# A nanobody against a Methyloceanibacter PepSY domain

The surface this nanobody covered on its target, a PepSY domain-containing protein from Methyloceanibacter, ran along one face of a helix, over a loop of charged and aromatic residues, and onto the neighbouring strands. All structures and binding effects described here were computed, and none was measured.

Target sequence: MRILITAFALMFAMTTASFATDEALTEEQVEGVQTAIKAMGCTVEDTDIEMEKSGYEAEDVVCEDDVQYDVYLDKDFKVTNKVKED

Starting nanobody sequence: QVQLQESGGGLVQAGGSLRLSCAASGITISGNQLAWYRQTPGKQRERIAIILVDGKTLYVDSVKGRFTISRDDAKNTMYLQMNSLIPEDTAVYYCNLVRIENFETDDFWGRGTQVTVSS

Backbone model:
Amino acid sequence: MRILITAFALMFAMTTASFATDEALTEEQVEGVQTAIKAMGCTVEDTDIEMEKSGYEAEDVVCEDDVQYDVYLDKDFKVTNKVKED
Amino acid sequence: QVQLQESGGGLVQAGGSLRLSCAASGITISGNQLAWYRQTPGKQRERIAIILVDGKTLYVDSVKGRFTISRDDAKNTMYLQMNSLIPEDTAVYYCNLVRIENFETDDFWGRGTQVTVSS
């Protein structure tokens, strides 16, 4: 009479949840950036606006000369830097 | 050449009201971004109310429902109506105009007006 003891190894996969919190933009924040970009004579897609630590970045901003820029704004929707793209 | 001049500050009891004015000269306020900021000693200047270029108004939570930003283009003047004042509203208040033109931005400030709210 052979007793087979099957040990069930309970593998606890401890997943440490990394909290990478990117704050989502509100409609008001998107509108603030969009109105500043439009006042510059330029356009940007809503999905190309990102929150930064000190304000916002608008990527792939297209202006009247068909030149693209990355535009940085502070939390008060004031342009703080403009970087021409290739 | 461009001048923004605040008025209407002063001492007021808690629960009271004040109306601040900002008269602009050398520039029109129409079509520009307009804002009110405040600053207490030892803190950075804080934007509390803004009129965006499209005319939409935004407020920080601490003043929503109590303060109202507005403008009168015919008088070239913007306003901040301040109701239900509390001692924490004590600050120097600055008006601000941002002109965006042809991928250029200009930032103009008033000299500030003191608001003191006593308990």

Residues were numbered sequentially along each chain, with no antibody numbering scheme. Every substitution was in the binder, and each mutant was built on and compared with the baseline, meaning the best design up to that point.

## The target loop and its flanks

Q33→Y replaced a CDR1 glutamine that hydrogen-bonded to the backbone of target D76. Predicted binding strength was far lower than for the baseline. The mutant had no reliable docked arrangement, so its contacts were unknown. A rigid aromatic ring may have been unable to reproduce glutamine's bond to the backbone.

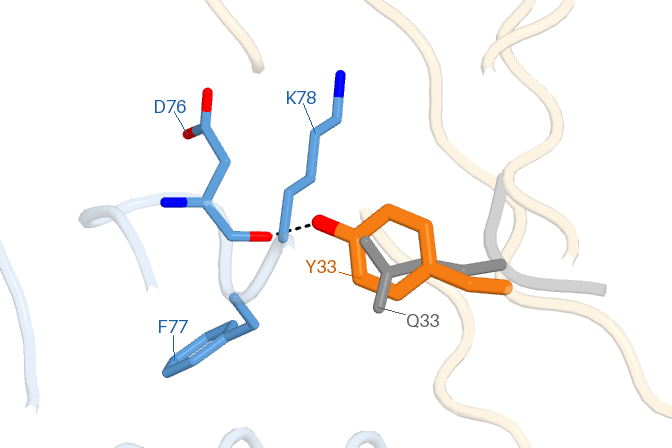
Q33→Y near target D76, F77 and K78, with the old side chain gray, the new one orange and target residues blue. Each close-up shows one of several predicted models, with close polar atoms joined by dashes; the description keeps to bonds found in a majority of the models.

L58→G removed a CDR2 side chain that lay against target E28 and F77. Once it was in the sequence, computed affinity fell sharply, and the complex could not be modelled with confidence. Glycine offered nothing to cover the F77 ring and probably loosened the backbone as well.

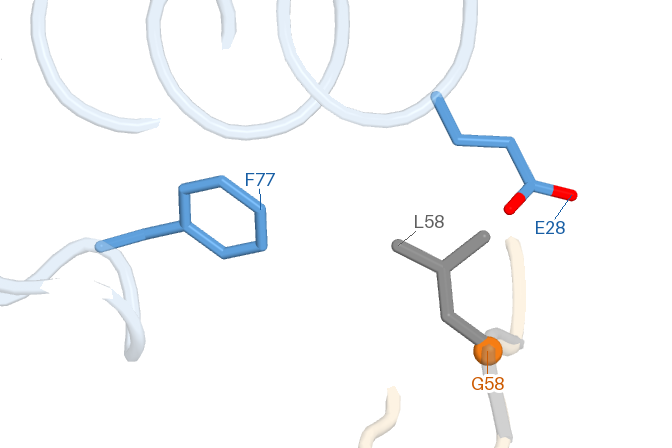
L58→G, overlaid on the earlier pose, beside target E28 and F77.

T105→Q changed a CDR3 threonine that rested on target V79. Placed in the baseline, it shifted predicted binding favorably and was carried forward. The glutamine kept the V79 contact, leaned on target K78 and hydrogen-bonded to the V79 backbone. Its extra length likely brought a polar group within reach of that backbone.

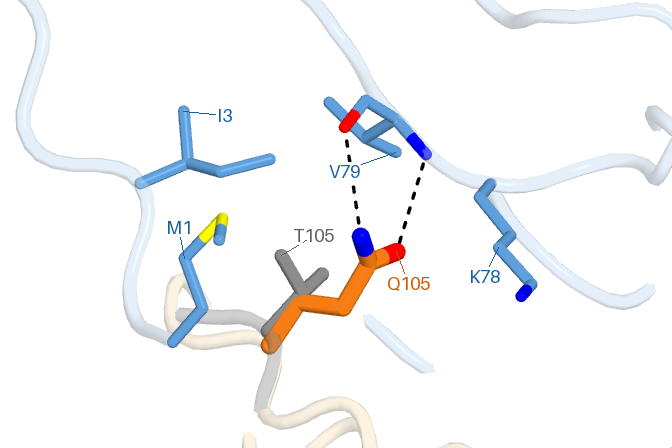
T105→Q with target K78 and V79.

## CDR1 and CDR2 along the helix

The next mutant combined Q33→Y with D54→Q. Binder Q33 bonded to the target D76 backbone, while D54 in CDR2 touched target T35 and sat near the like-charged E31. The modelled interaction was greatly weakened, with no dependable pose. Q33→Y had been very costly alone, so this said little about glutamine at 54.

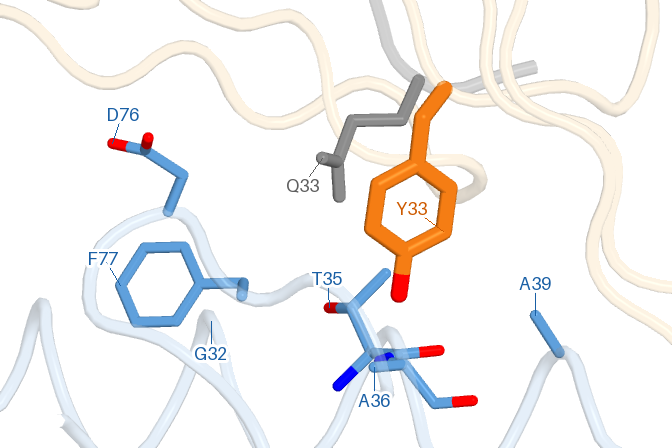
Q33→Y with target T35, A36, D76 and F77 among the surrounding residues.

G31→N and D54→N came together. Binder G31 in CDR1 had no consistent partner, and D54 still lay on target T35 near E31. Predicted binding strength was higher, and both substitutions joined the baseline. Binder N31 also lacked a steady contact, whereas N54 stayed on T35 and hydrogen-bonded to target E31. Trading charge repulsion for a hydrogen bond was a plausible explanation, but neither substitution was tested alone.

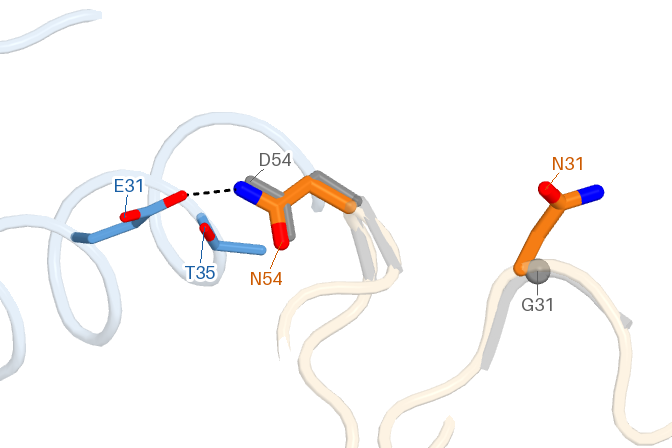
D54→N and G31→N, with target E31 and T35.

## The margins of the site

N102→H altered a CDR3 residue that only grazed target A39 and M40. With it in the sequence, expected affinity was essentially unchanged, and the baseline kept asparagine. Histidine brushed the same residues and target E64, which suggested that the position was too peripheral to matter much.

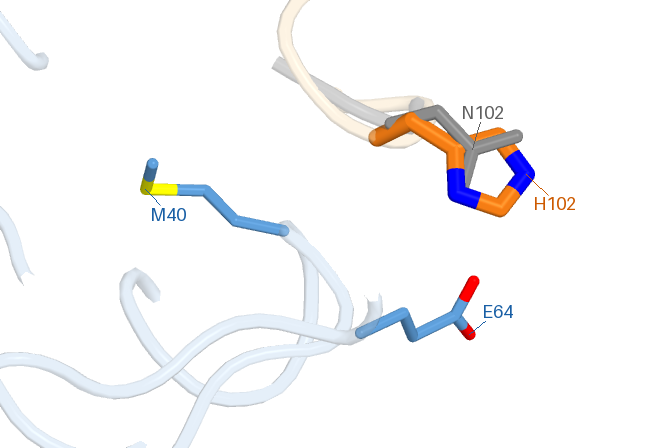
N102→H near target M40 and E64.

K56→G removed a CDR2 lysine that lay along target E31 and formed a salt bridge with it. This shifted predicted binding unfavorably. Glycine scarcely reached E31, and losing both the charge pair and the packing of lysine's long chain probably explained the drop.

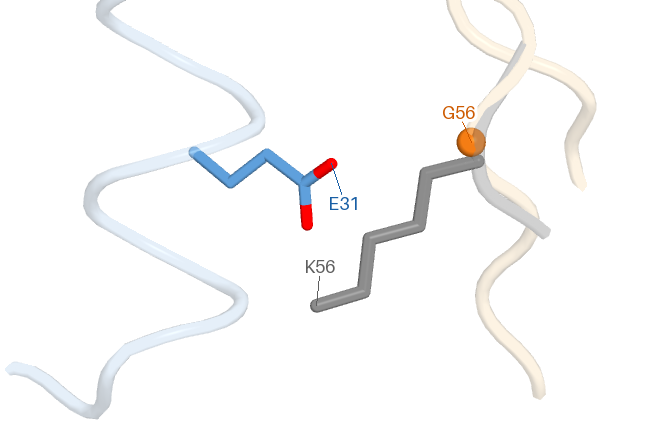
K56→G opposite target E31.

## Around target F77 and the helix face

I50→Y was paired with N96→L. Binder I50 in CDR2 made only glancing contact with target D76 and F77, while N96 in CDR3 hydrogen-bonded to target K78. The computed interaction was much weaker, and no trustworthy pose emerged. Leucine's side chain could not supply that bond and tyrosine may have crowded the loop, but their effects could not be separated.

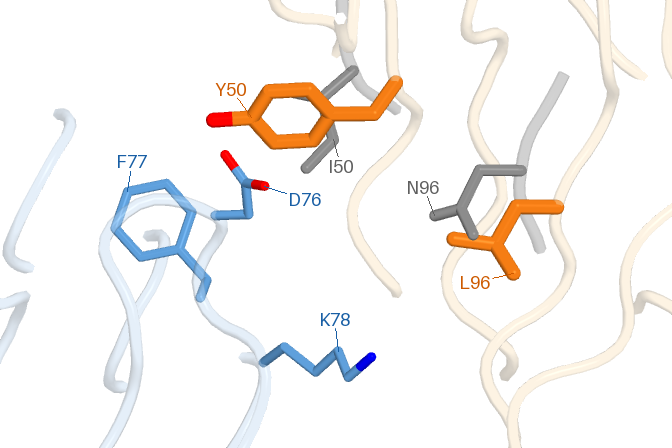
I50→Y and N96→L beside target D76, F77 and K78.

L52→I swapped isomers at a CDR2 position nestled against target E31, G32 and F77. Predicted binding strength was far below the baseline's. Isoleucine kept E31 and F77 but touched T35 instead of G32, and binder N54 lost its own packing on T35. Branching closer to the backbone may have spoiled a snug fit against the helix, where G32 left room for a close approach.

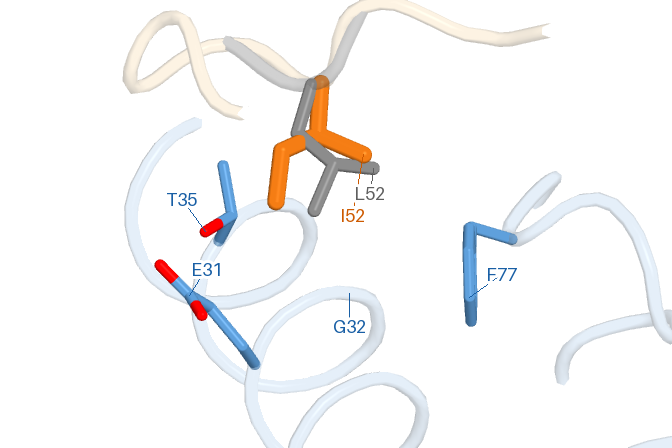
L52→I, with the old binder overlaid on the new pose, among target E31, G32, T35 and F77.

N54→W and F103→E were tried together. Binder N54 bonded to target E31 and touched T35. F103 in CDR3 sat among target M40, C42, C63, Y69 and K82, with its backbone bonded to K82. Once both were in, computed affinity was far lower and the binder's placement was uncertain. Bulk at 54 or a charge in the largely nonpolar patch around 103 could each have contributed.

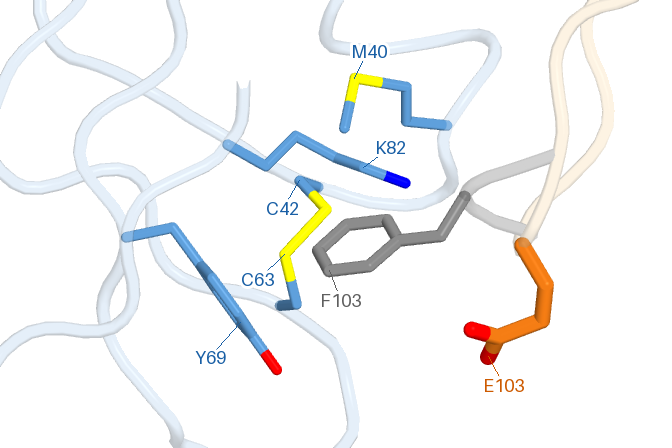
F103→E, overlaid on the earlier pose, with target M40, C42, C63, Y69 and K82.

Another mutant carried I100→W and Q105→E, both in CDR3. Binder I100 covered target A36, A39 and M40, and Q105 lay on target K78 and V79, bonded to the V79 backbone. The pair shifted predicted binding very unfavorably. Both new residues kept those contacts, and binder E104 even gained a salt bridge to target K82, so the contacts did not explain the loss.

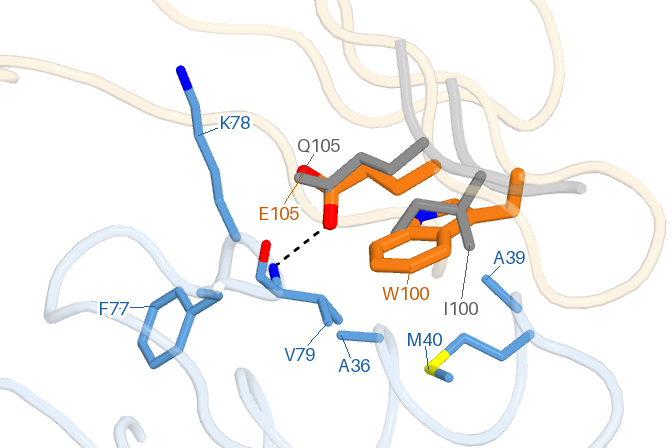
I100→W and Q105→E with target A36, A39, M40, K78 and V79.

N54→K replaced the asparagine that bonded to target E31 and rested on T35. In this mutant the modelled interaction was greatly weakened. Lysine lost both contacts and ended up near target K38, while binder L52 picked up T35. With both an acid and a base nearby on the helix, this position seemed to suit a neutral side chain.

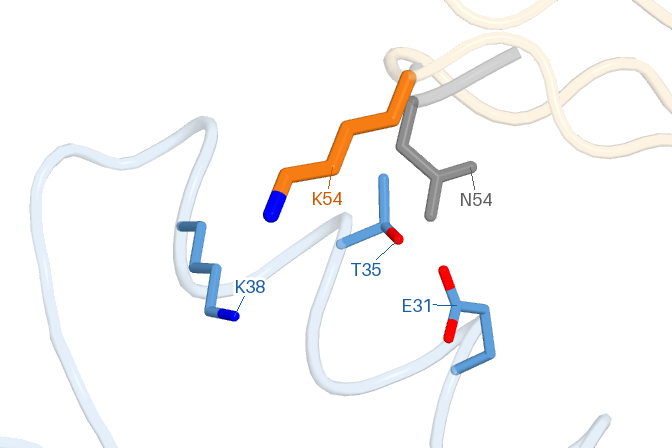
N54→K near target E31, T35 and K38.

I100→F changed the isoleucine lying over target A36, A39 and M40. Predicted binding strength rose, and this became the baseline. Phenylalanine covered the same residues, and other contacts appeared: binder V53 met target A39, while binder F103 reached target V71 and formed a backbone-to-backbone hydrogen bond with M40. The flat ring probably fitted well over the small alanines and helped seat its neighbours.

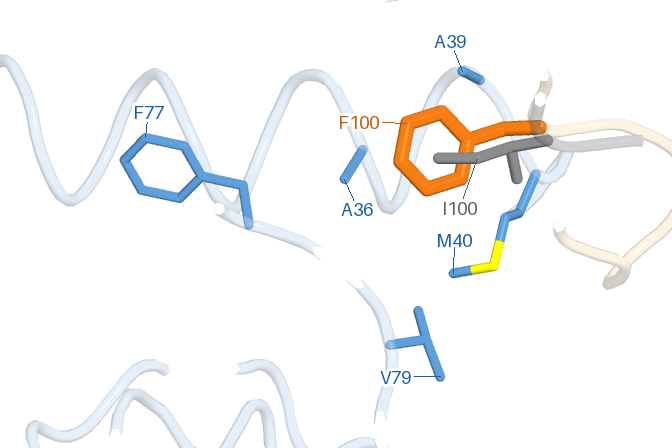
I100→F over target A36, A39 and M40.

N54→S shortened the residue that bonded to target E31 and touched T35. With serine in the sequence, expected affinity was lower. The hydrogen bond survived but the T35 contact did not, suggesting that asparagine's size mattered along with its polarity.

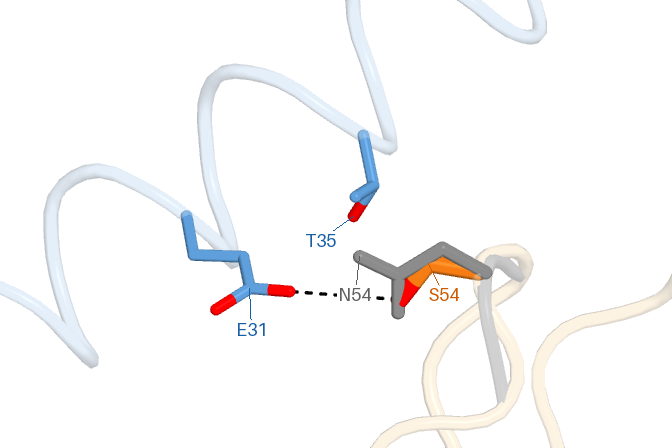
N54→S with target E31 and T35.

L52→I was then combined with F100→N. Binder L52 sat against target E31, G32 and F77, and F100 spanned target A36, A39 and M40. Together the substitutions shifted computed binding sharply downward. I52 lost G32 and N100 lost A36, although binder I50 now pressed on F77. A small polar residue was probably a poor cover for the nonpolar helix face, but L52→I alone had already brought a large drop.

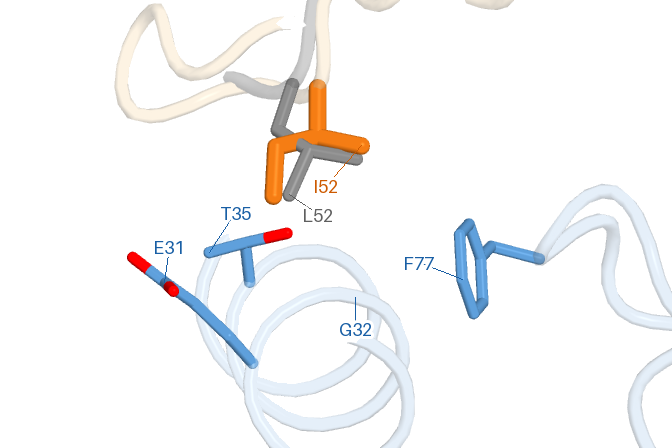
L52→I beside target E31, G32, T35 and F77.

## CDR3 at the hydrophobic patch and target K78

Q33→H was paired with F103→E. Binder Q33 bonded to the target D76 backbone. F103 contacted target M40, C42, C63, Y69, V71 and K82, with its own backbone bonded to M40 and K82. The predicted interaction was much weaker.

H33 left D76 to bond with target T35 and touch A36. E103 kept the backbone bonds and its contacts with C42 and C63, adding a K82 salt bridge and a bond to the target E64 backbone. It lost the other packing, however, and binder V53 came off A39. The new polar contacts apparently did not compensate, though either substitution could have driven the loss.

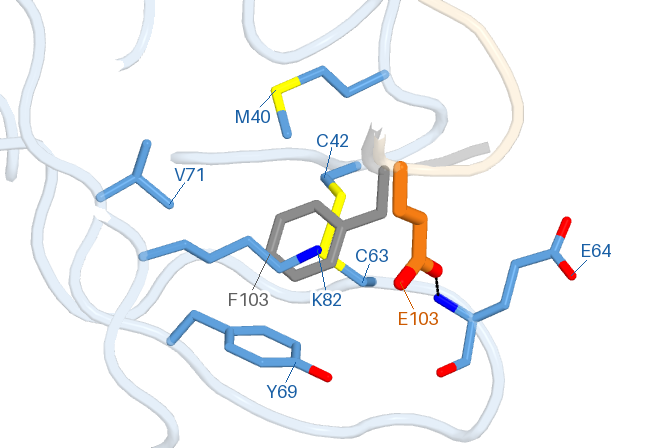
F103→E among target M40, C42, C63, E64, Y69, V71 and K82.

F103→Y came with D107→Y. Binder F103 occupied the patch around target M40, C42, C63, Y69 and V71, while D107 lay against target K78 in a salt bridge. Computed binding strength was far lower than the baseline's.

Y103 moved out to target M40 and G41 and bonded to E64, keeping its backbone bond to K82. Y107 still touched K78 but could not pair with its charge. Binder Y37 and N96 lost their bonds to K78, and Q33 its bond to D76, although binder R47 gained contacts with the D76 backbone and F77. Both the vacated patch and the disrupted loop network may have contributed.

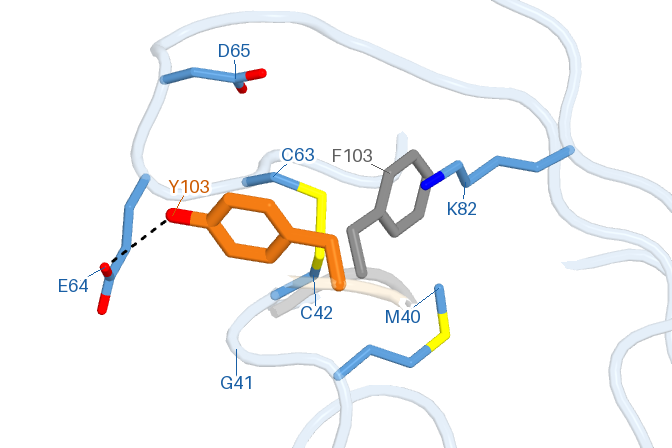
F103→Y with target M40, G41, C42, C63, E64 and K82.

F103→L put an aliphatic side chain in place of the ring in that same patch. With leucine in the sequence, predicted affinity was about the same, and the baseline kept phenylalanine. Leucine no longer packed against target M40, V71 or K82, but retained C42, C63, Y69 and the backbone bonds to M40 and K82. Nonpolar filling of the patch's centre seemed sufficient without an aromatic ring.

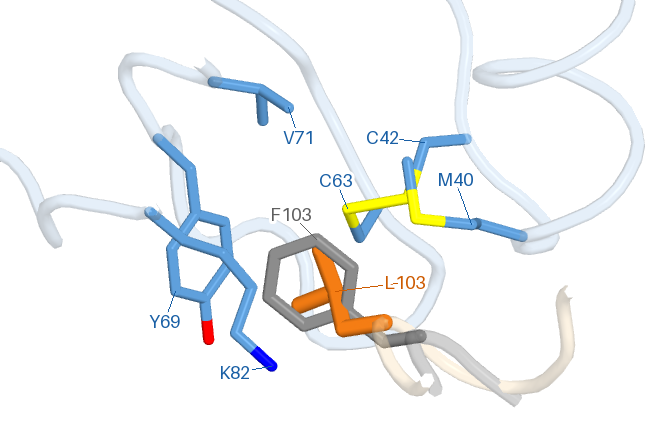
F103→L among target M40, C42, C63, Y69, V71 and K82.

V98→E replaced a CDR3 valine that rested against target K78. Placed in the baseline, it shifted modelled binding very unfavorably. Glutamate kept the contact and added a salt bridge, but hydrogen bonds were lost from binder Y37 to K78, from Q33 to the target D76 backbone and from R47 to the target K75 backbone. K78 already had binder D107 as a partner, and another acid probably disturbed the surrounding network.

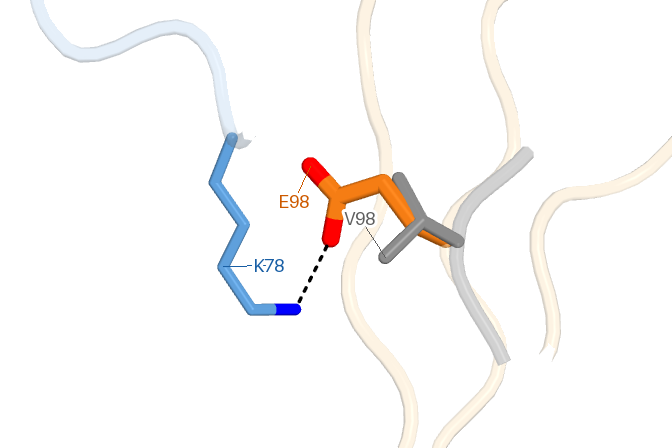
V98→E beside target K78.

## What this target wanted from a binder

The best design carried G31→N, D54→N, I100→F and T105→Q. It was predicted to bind far better than the starting nanobody, with a confidently modelled interface.

Final sequence: QVQLQESGGGLVQAGGSLRLSCAASGITISNNQLAWYRQTPGKQRERIAIILVNGKTLYVDSVKGRFTISRDDAKNTMYLQMNSLIPEDTAVYYCNLVRFENFEQDDFWGRGTQVTVSS

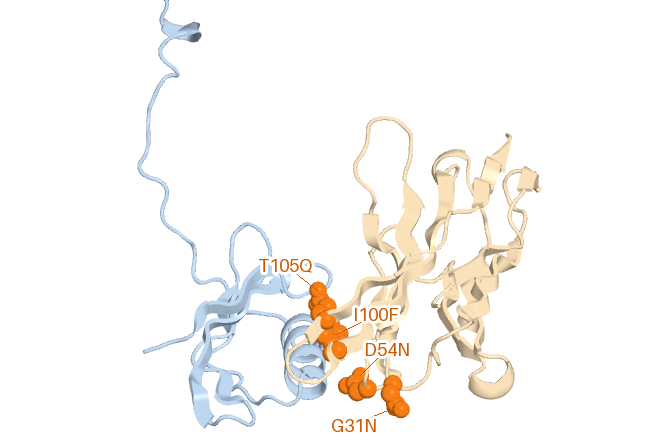
The final complex, with the target pale blue, the binder pale orange and side chains that differ from the start as orange spheres.

Along the target helix, the predictions favored closely fitted nonpolar side chains: binder L52 against G32 and F77, L58 against E28 and F77, and F100 over A36, A39 and M40. Near target E31 they favored lysine at binder 56 and, at 54, a neutral asparagine that could also reach T35. The patch around target C42, C63 and Y69 accepted phenylalanine or leucine at binder 103.

At the target loop from K75 to V79, the predictions favored keeping the polar network of binder Q33, Y37, R47, N96 and D107, with nonpolar V98 beside K78 and Q105 reaching the V79 backbone. Framework residues Y37 and R47 were never substituted, so their role rested on modelled contacts alone.

The substitutions to avoid, by these predictions, were tyrosine at 33, isoleucine at 52, lysine or serine at 54, glycine at 56 or 58, and glutamate at 98. Glutamate and tyrosine at 103 were also suspect, though tested only in pairs. An added salt bridge was no guarantee of better predicted binding, especially where it came at the cost of existing packing or hydrogen bonds.